Q: The target is a DinB family protein from Chloroflexota: MEGNAVDKRSLKRLFNYHYYANRQLWSSVMALSEQQFTQAQSDGSPSIRTQIVHMVANENLWVNFLWHGEVEFLQEFHLPTRASIQEEWEALEEEIHDFIDELSPAELNRQVGLTFLDMGGSPRVWEILLQIVSHAAESRTRICLYLRRLGSPPRAQNFTDFLDEQEHSTPTRHWMNL

The starting minibinder is: RRRERFRRFLEEREDRRERFERRGGEPVVVVRAKAVYDDDDDPDDPFFRNFVLDLDDLTDEELELLFSNLS

Computed backbone of the complex, before any changes:
């Protein structure tokens, strides 16, 4: 059953990458005009604003659930400005890192009762944490395509760019240094 | 000192929820999952991981919000 476990060091590294990639994306999002940020896409997809808030809401939902069993439904009107989005996303990054730091290996593998899916079991804590990373990667890919169409090309954000920065430069958790 | 870190998290979360309501004009919707303890769990440990979310306890609006967030 060794294949069902992810160790804490690996998860911390994945989340370091996750927030590095989010910060790289955010710099391009901040370059948009308000109209570009808020308008619906020509293909009928939601605005970049809606998609960013969805990413934040997904992370927020899972951190609250995992830490104290509350499901919190953050909506667009709770985050009306890019400044408010950034403020709450930075707070979530700190909360997730604190959460992971406090977990024991046993707690990381503990199953939680999410019975709304027709699945053979309940997901483990580490699987839910991985869902946050996976969900965000899918969202970032979609937003990057729209950014290119708007003439605001996304900054480098692949995993090998992250690894190169970890060897040669400052940590990637500095939102305010974008 | 897990207990102290968790207490700070709860205090900070309450402050954040006040900001959410102030910005949005409406409180954030929150649903509490059921805590499940086994015989070996310490109920005084604030760092609890055994939660069950029972969909039968949610309103139609809460269900829509949940599945929207998960998609």
């Amino acid at each position: 059953m060794e294949g069902n476990a992810v160790d804490k060091r690996s998860l911390k590294r994945l989340f370091n990458y996750h927030y590095y990639a989010n910060r790289q994306l955010w710099s391009s999002v901040m370059a948009l005009s308000e109209q570009q940020f808020t308008q619906a896409q020509s293909d009928g997809s939601p605005s970049i604003r809606t998609q960013i808030v969805h990413m934040v809401a997904n992370e927020n939902l899972w951190v609250n659930f995992l830490w104290h069993g509350e499901v919190e439904f953050l909506q667009e009107f709770h985050l009306p400005t890019r400044a408010s989005i950034q403020e709450e996303w930075e707070a979530l990054e700190e909360e997730i890192h604190d959460f992971i730091d406090e977990l024991s290996p046993a707690e990381l593998n503990r199953q939680v009762g999410l019975t709304f899916l027709d699945m053979g079991g309940s997901p483990r804590v580490w699987e839910i944490l991985l869902q946050i990373v996976s969900h965000a990667a899918e969202s970032r890919t979609r937003i990057c395509l729209y950014l290119r169409r708007l003439g605001s090309p996304p900054r480098a954000q692949n995993f090998t760019d992250f690894l190169d920065e970890q060897e040669h430069s400052t940590p990637t958790r500095h939102w305010m240094n974008l | 000192r897990r207990r102290e870190r968790f207490r700070r998290f709860l205090e900070e979360r309450e402050d954040r929820r006040e900001r959410f309501e102030r910005r949005g004009g409406e409180p954030v919707v929150v649903v509490r999952a059921k805590a499940v303890y086994d015989d070996d769990d310490d109920p005084d440990d604030p760092f609890f991981r055994n939660f069950v979310l029972d969909l039968d306890d949610l309103t139609d609006e809460e269900l829509e919000l949940l599945f929207s967030n998960l998609s």

A: All structures and binding effects here come from computation, and none has been measured in an experiment.

Q: The first mutant is p.Asn50Leu, in a binder loop where asparagine only grazes target Arg110 and Gln111. What happens?

A: Predicted binding is essentially unchanged, so the starting design remains the parent. Leucine settles against target Val112, but this small hydrophobic contact apparently adds little.

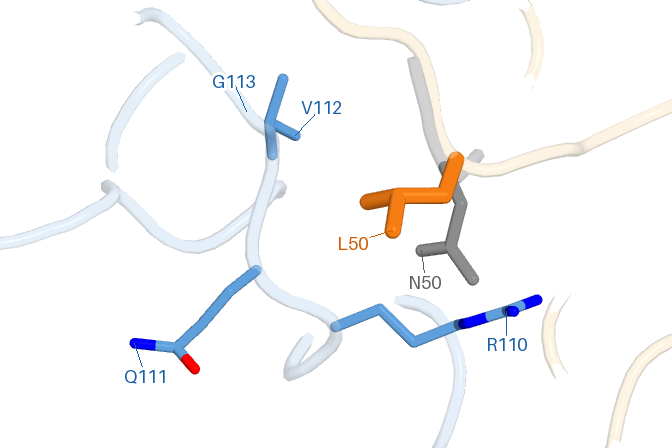
p.Asn50Leu beside target Arg110, Gln111, Val112 and Gly113, with the old side chain gray, the new one orange and the target blue. Here and below, any dashes link polar atoms that lie close in one sampled model; the text goes by what most predictions agree on, which may be fewer bonds.

Q: What about p.Glu26Lys with p.Asn50Asp? Both are loop positions, and the backbone of Glu26 hydrogen-bonds to target His78.

A: The calculation has no preference, and the parent stays. Lys26 keeps that bond and leans on target Phe77, while Asp50 forms a salt bridge with target Arg110. Exposed charge pairs often gain little, since water solvates them well already.

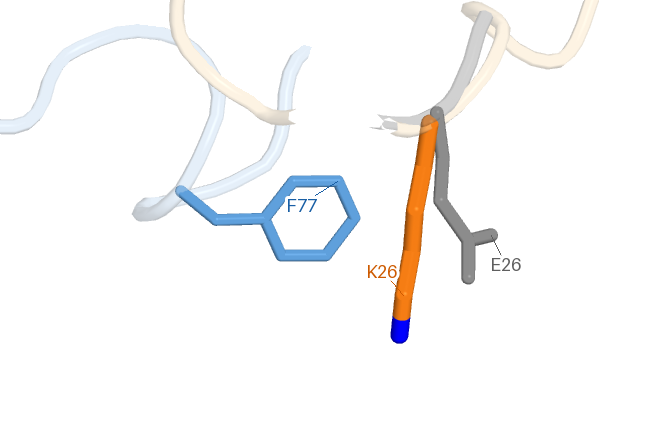
p.Glu26Lys beside target Phe77.

Q: In the binder's second helix, Leu70 rests on target Trp62 and Phe116. How does p.Leu70Phe fare?

A: It is predicted to impair binding and is dropped. Phenylalanine touches the same aromatic residues, but binder Leu53 loses contact with target Val71. The larger, rigid ring may fit this hydrophobic patch less well.

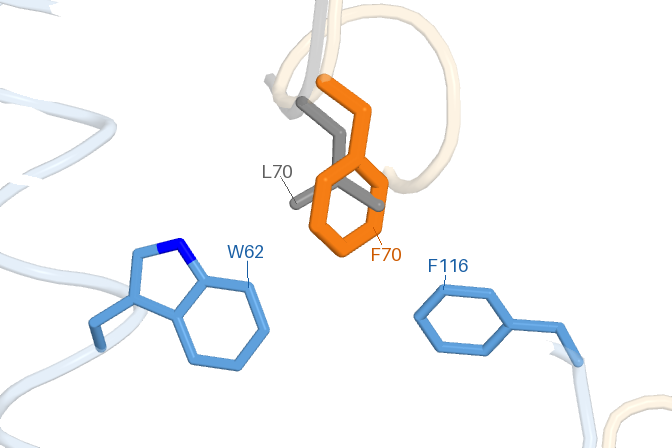
p.Leu70Phe with target Trp62 and Phe116.

Q: Now take p.Phe6Tyr with p.Arg49Leu. In the first helix, Phe6 lies against target Trp67 and His68. Arg49, in a loop, touches target Phe99 and Leu103 and pairs with Glu107.

A: Expected binding is about the same, and neither edit is kept. Tyr6 stays on Trp67 and hydrogen-bonds to His68, while Leu49 has no lasting target contact. Either Arg49 contributes little or the edits offset each other.

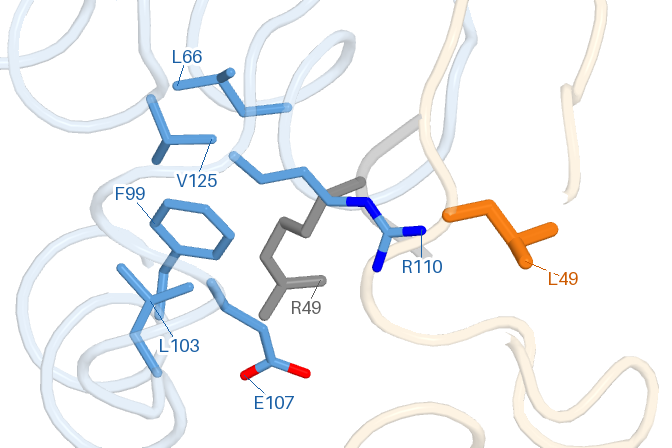
p.Arg49Leu near target Phe99, Leu103, Glu107 and Arg110.

Q: What of p.Arg16Lys with p.Arg17Ile, in the first helix? Arg16 forms salt bridges with target Glu88 and Glu95, bonds to the Glu88 backbone and touches Ala91. Arg17 pairs with target Glu70 and Glu72.

A: This mutant is expected to be a weaker binder and is set aside. Neither new residue holds a steady contact. Isoleucine cannot pair with glutamate, and lysine lacks arginine's broad hydrogen-bonding group, so either edit could loosen the hold on this acidic surface.

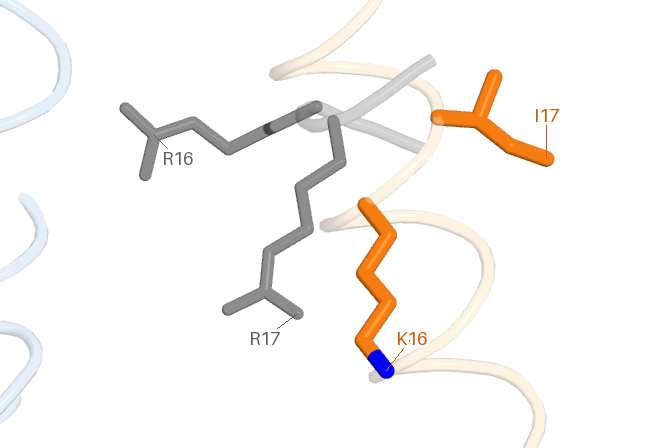
p.Arg16Lys and p.Arg17Ile, with the old binder laid onto the new pose and no target residue near enough to draw.

Q: Binder Asp45 sits in a loop with no persistent target contact. What does p.Asp45Lys do?

A: The calculation disfavors it, so the parent stands. Lysine finds no steady partner either. Binder Arg2 and Arg5 lose contacts while Arg19 and Arg22 gain some, suggesting a shift of the first helix, but nothing at position 45 explains the result.

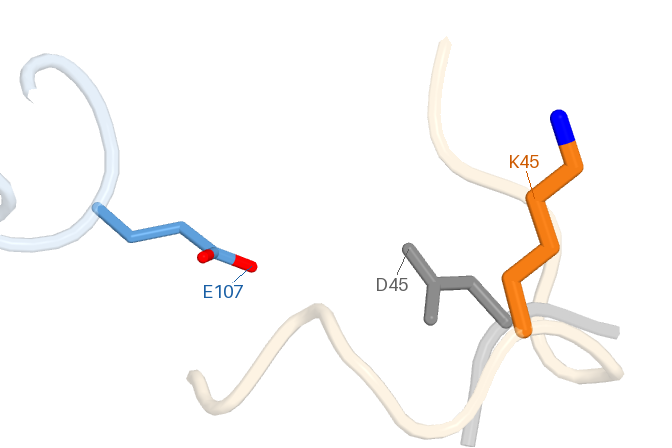
p.Asp45Lys near target Glu107.

Q: How about p.Gly24Ala with p.Leu70Ile? Gly24, at the end of the first helix, just brushes target Phe77 and His78, and Leu70 lies on target Trp62 and Phe116.

A: Together they are predicted to improve binding, and this mutant becomes the parent. Ala24 packs against Phe77, and Ile70 adds target Leu61 to its aromatic partners. Alanine suits a helix better than glycine, and isoleucine may fill the patch more snugly at the same size as leucine. The credit cannot be divided between them.

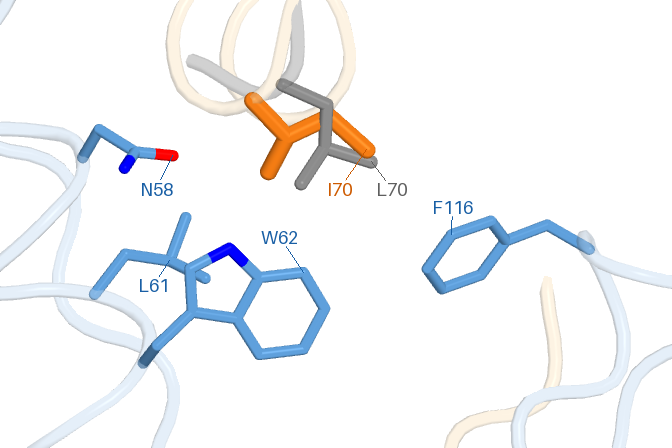
p.Leu70Ile among target Asn58, Leu61, Trp62 and Phe116.

Q: Binder Val31, in a strand, pairs its backbone with target Val71 and touches target Phe73. What comes of p.Val31Ile?

A: A weaker binder is expected, and valine stays. Isoleucine keeps both interactions, so the local contacts give no clear reason. Binder Arg2 and Arg5 lose some distant contacts, perhaps because the extra bulk nudges the pose.

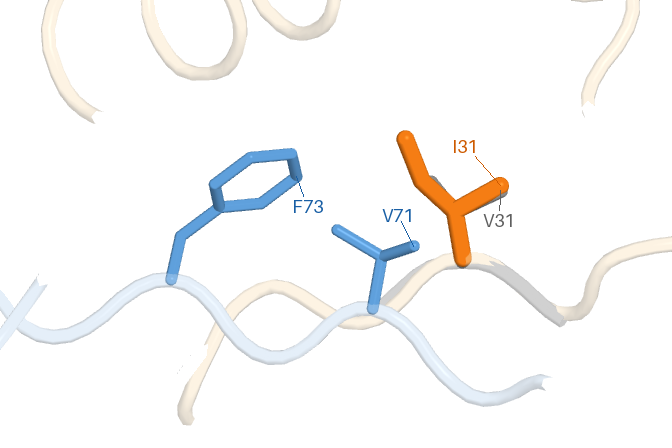
p.Val31Ile beside target Val71 and Phe73.

Q: And p.Val29Phe? Just before that strand, Val29 meets target Phe73 through both packing and a backbone hydrogen bond.

A: It is strongly disfavored by the calculation and discarded. Both interactions survive, although binder Arg2 and Arg5 again lose contacts. A ring may be too bulky beside the paired backbones, but the contacts alone do not account for so large a drop.

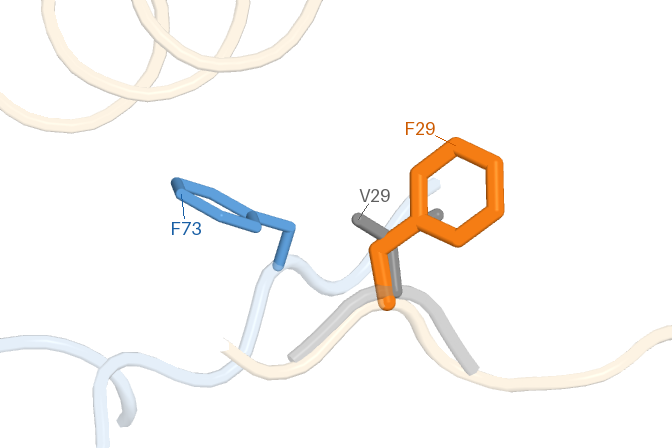
p.Val29Phe against target Phe73.

Q: Consider p.Val31Glu with p.Asp54Ser. Val31 contacts target Val71 and Phe73, and Asp54, in a binder loop, rests on target Thr115.

A: The pair is predicted to impair binding and is not carried forward. Glu31 retains the backbone bond but leaves Phe73, and Ser54 hardly reaches Thr115. A charge probably suits this hydrophobic spot poorly, though either edit could be responsible.

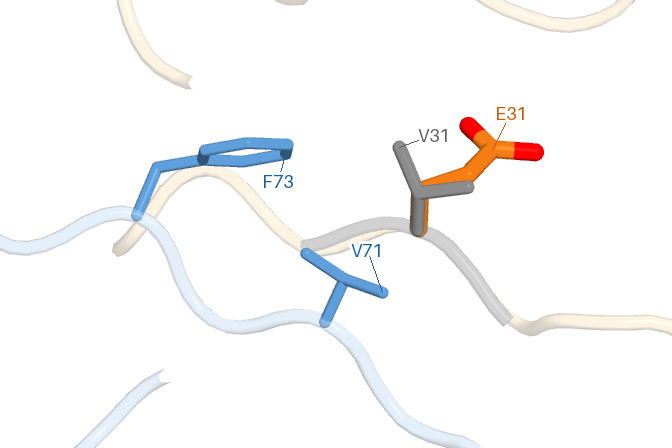
p.Val31Glu near target Val71 and Phe73.

Q: What about p.Phe9Met with p.Ile70Val? Phe9, in the first helix, contacts target Trp67, His68 and Glu95, while Ile70 touches target Leu61, Trp62 and Phe116.

A: The calculation favors the parent over this mutant. Met9 trades His68 for target Asp98, and the shorter Val70 no longer reaches Phe116. Lost aromatic packing at either site could be the cause.

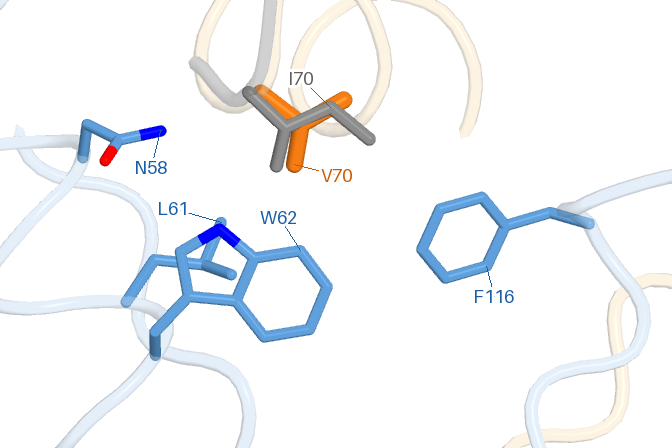
p.Ile70Val with target Asn58, Leu61, Trp62 and Phe116.

Q: In the binder's second helix, Asn69 touches target Leu61. How does p.Asn69His do?

A: It is expected to be a stronger binder and takes over as the parent. Histidine packs against target Ala57, Leu61 and Phe73 and hydrogen-bonds to the backbone of target Leu74, while its own backbone bonds to target Asn58. A polar ring probably suits this site by filling space and satisfying a backbone group at once.

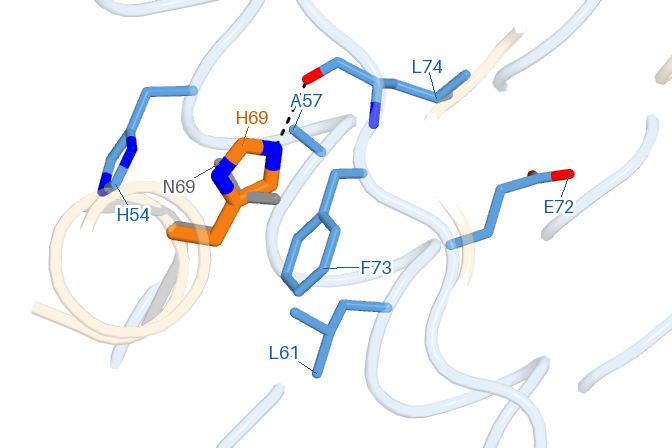
p.Asn69His among target His54, Ala57, Leu61, Glu72, Phe73 and Leu74.

Q: Arg23, in the first helix, touches target Pro80 and Ser84 and forms salt bridges with target Glu87 and Glu88. What follows from p.Arg23Ala?

A: Predicted binding hardly moves, and the parent is retained. Alanine keeps only Pro80, and binder Arg19 also loses its bridges to those glutamates. These peripheral charge pairs seem dispensable, though a new contact between binder Phe20 and target Leu79 may compensate.

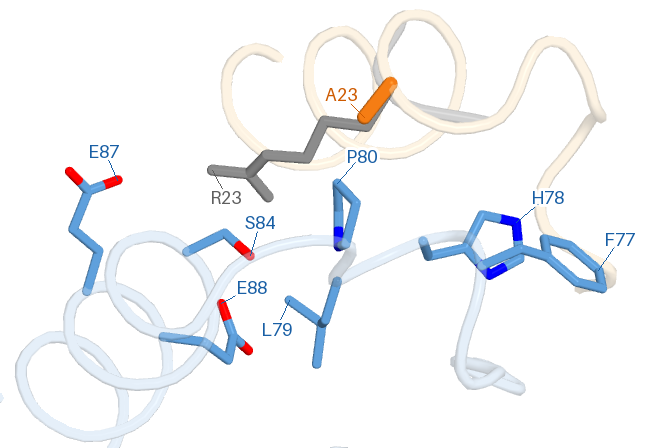
p.Arg23Ala near target Pro80, Ser84, Glu87 and Glu88.

Q: What about p.Phe9Ile with p.Arg16Pro? Phe9 lies against target Trp67, His68 and Glu95, and Arg16 engages target Glu88, Ala91 and Glu95.

A: This mutant is expected to be a much weaker binder and is dropped. Ile9 has no stable contact, and Pro16 only skims Glu88. Proline in mid-helix probably distorts the backbone besides removing the salt bridges, but its effect cannot be separated from the loss of the ring.

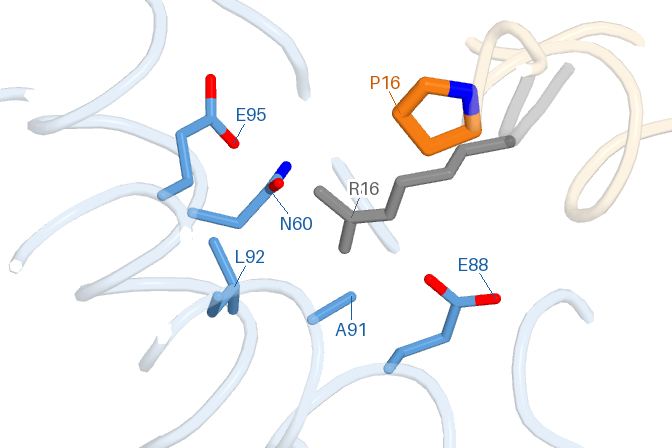
p.Arg16Pro near target Asn60, Glu88, Ala91, Leu92 and Glu95.

Q: Leu66, in the binder's second helix, packs against target Phe73 and Phe116. What is the result of p.Leu66Gln?

A: It is predicted to impair binding severely, so leucine stays. Glutamine still touches Phe73 and hydrogen-bonds to target Gln75, but loses Phe116. The new bond probably cannot repay the cost of putting a polar amide into a hydrophobic cluster.

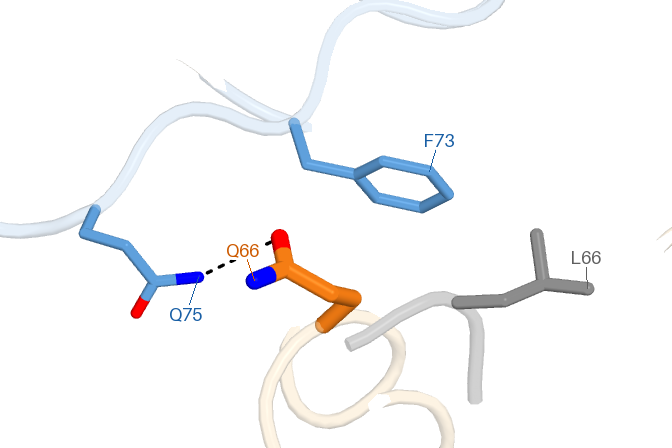
p.Leu66Gln with target Phe73 and Gln75, the old binder laid onto the new pose.

Q: In the current parent, loop residue Arg49 has no steady target contact. What does p.Arg49Ser change?

A: The calculation rates it level with the parent, which is kept. Serine only grazes target Arg110. Together with the earlier leucine mutant, this suggests a tolerant position.

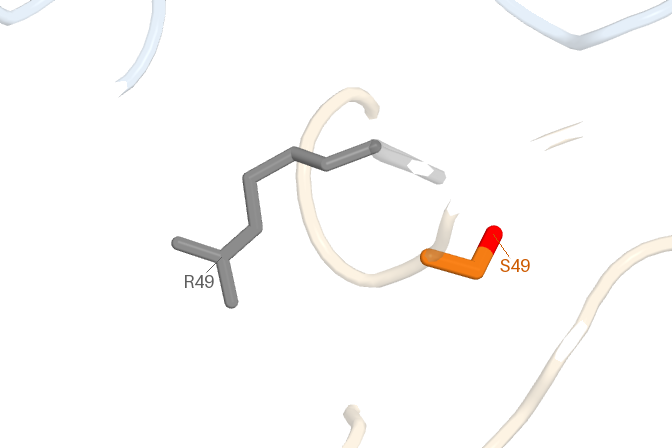
p.Arg49Ser, with the old binder laid onto the new pose and no target residue near enough to draw.

Q: Which design is best overall?

A: The one carrying p.Gly24Ala, p.Asn69His and p.Leu70Ile. It is expected to be a far stronger binder than the start, and its interface is predicted with confidence.

Its sequence is: RRRERFRRFLEEREDRRERFERRAGEPVVVVRAKAVYDDDDDPDDPFFRNFVLDLDDLTDEELELLFSHIS

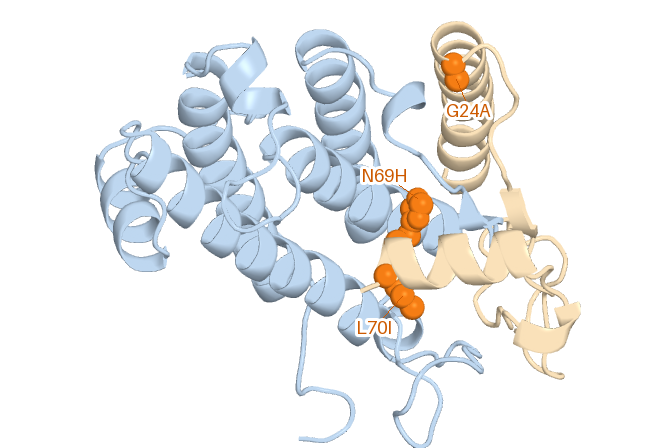
The final complex, with the target pale blue, the binder pale orange and the side chains that differ from the start as orange spheres.

Q: What does this target want from a binder?

A: In the second helix, the predictions favor a close hydrophobic fit against target Leu61, Trp62, Phe73 and Phe116. That means leucine at binder position 66, a polar ring such as histidine at 69, and a medium-sized aliphatic residue at 70, where isoleucine did best alongside Ala24. They also favor compact valines at binder positions 29 and 31, whose backbones pair with the target's Phe73 and Val71.

In the first helix, they favor keeping binder Phe9 against target Trp67 and His68, and binder Arg16 and Arg17 facing target Glu88, Glu95, Glu70 and Glu72, although these positions were only changed in pairs. Binder positions 23, 26, 49 and 50 appear forgiving, and extra contacts at 26 and 50 brought no predicted gain.

The predictions argue against added bulk at binder positions 29, 31 and 70, a polar residue at 66 and lysine at 45, and probably also against a charge at 31 or proline within the first helix.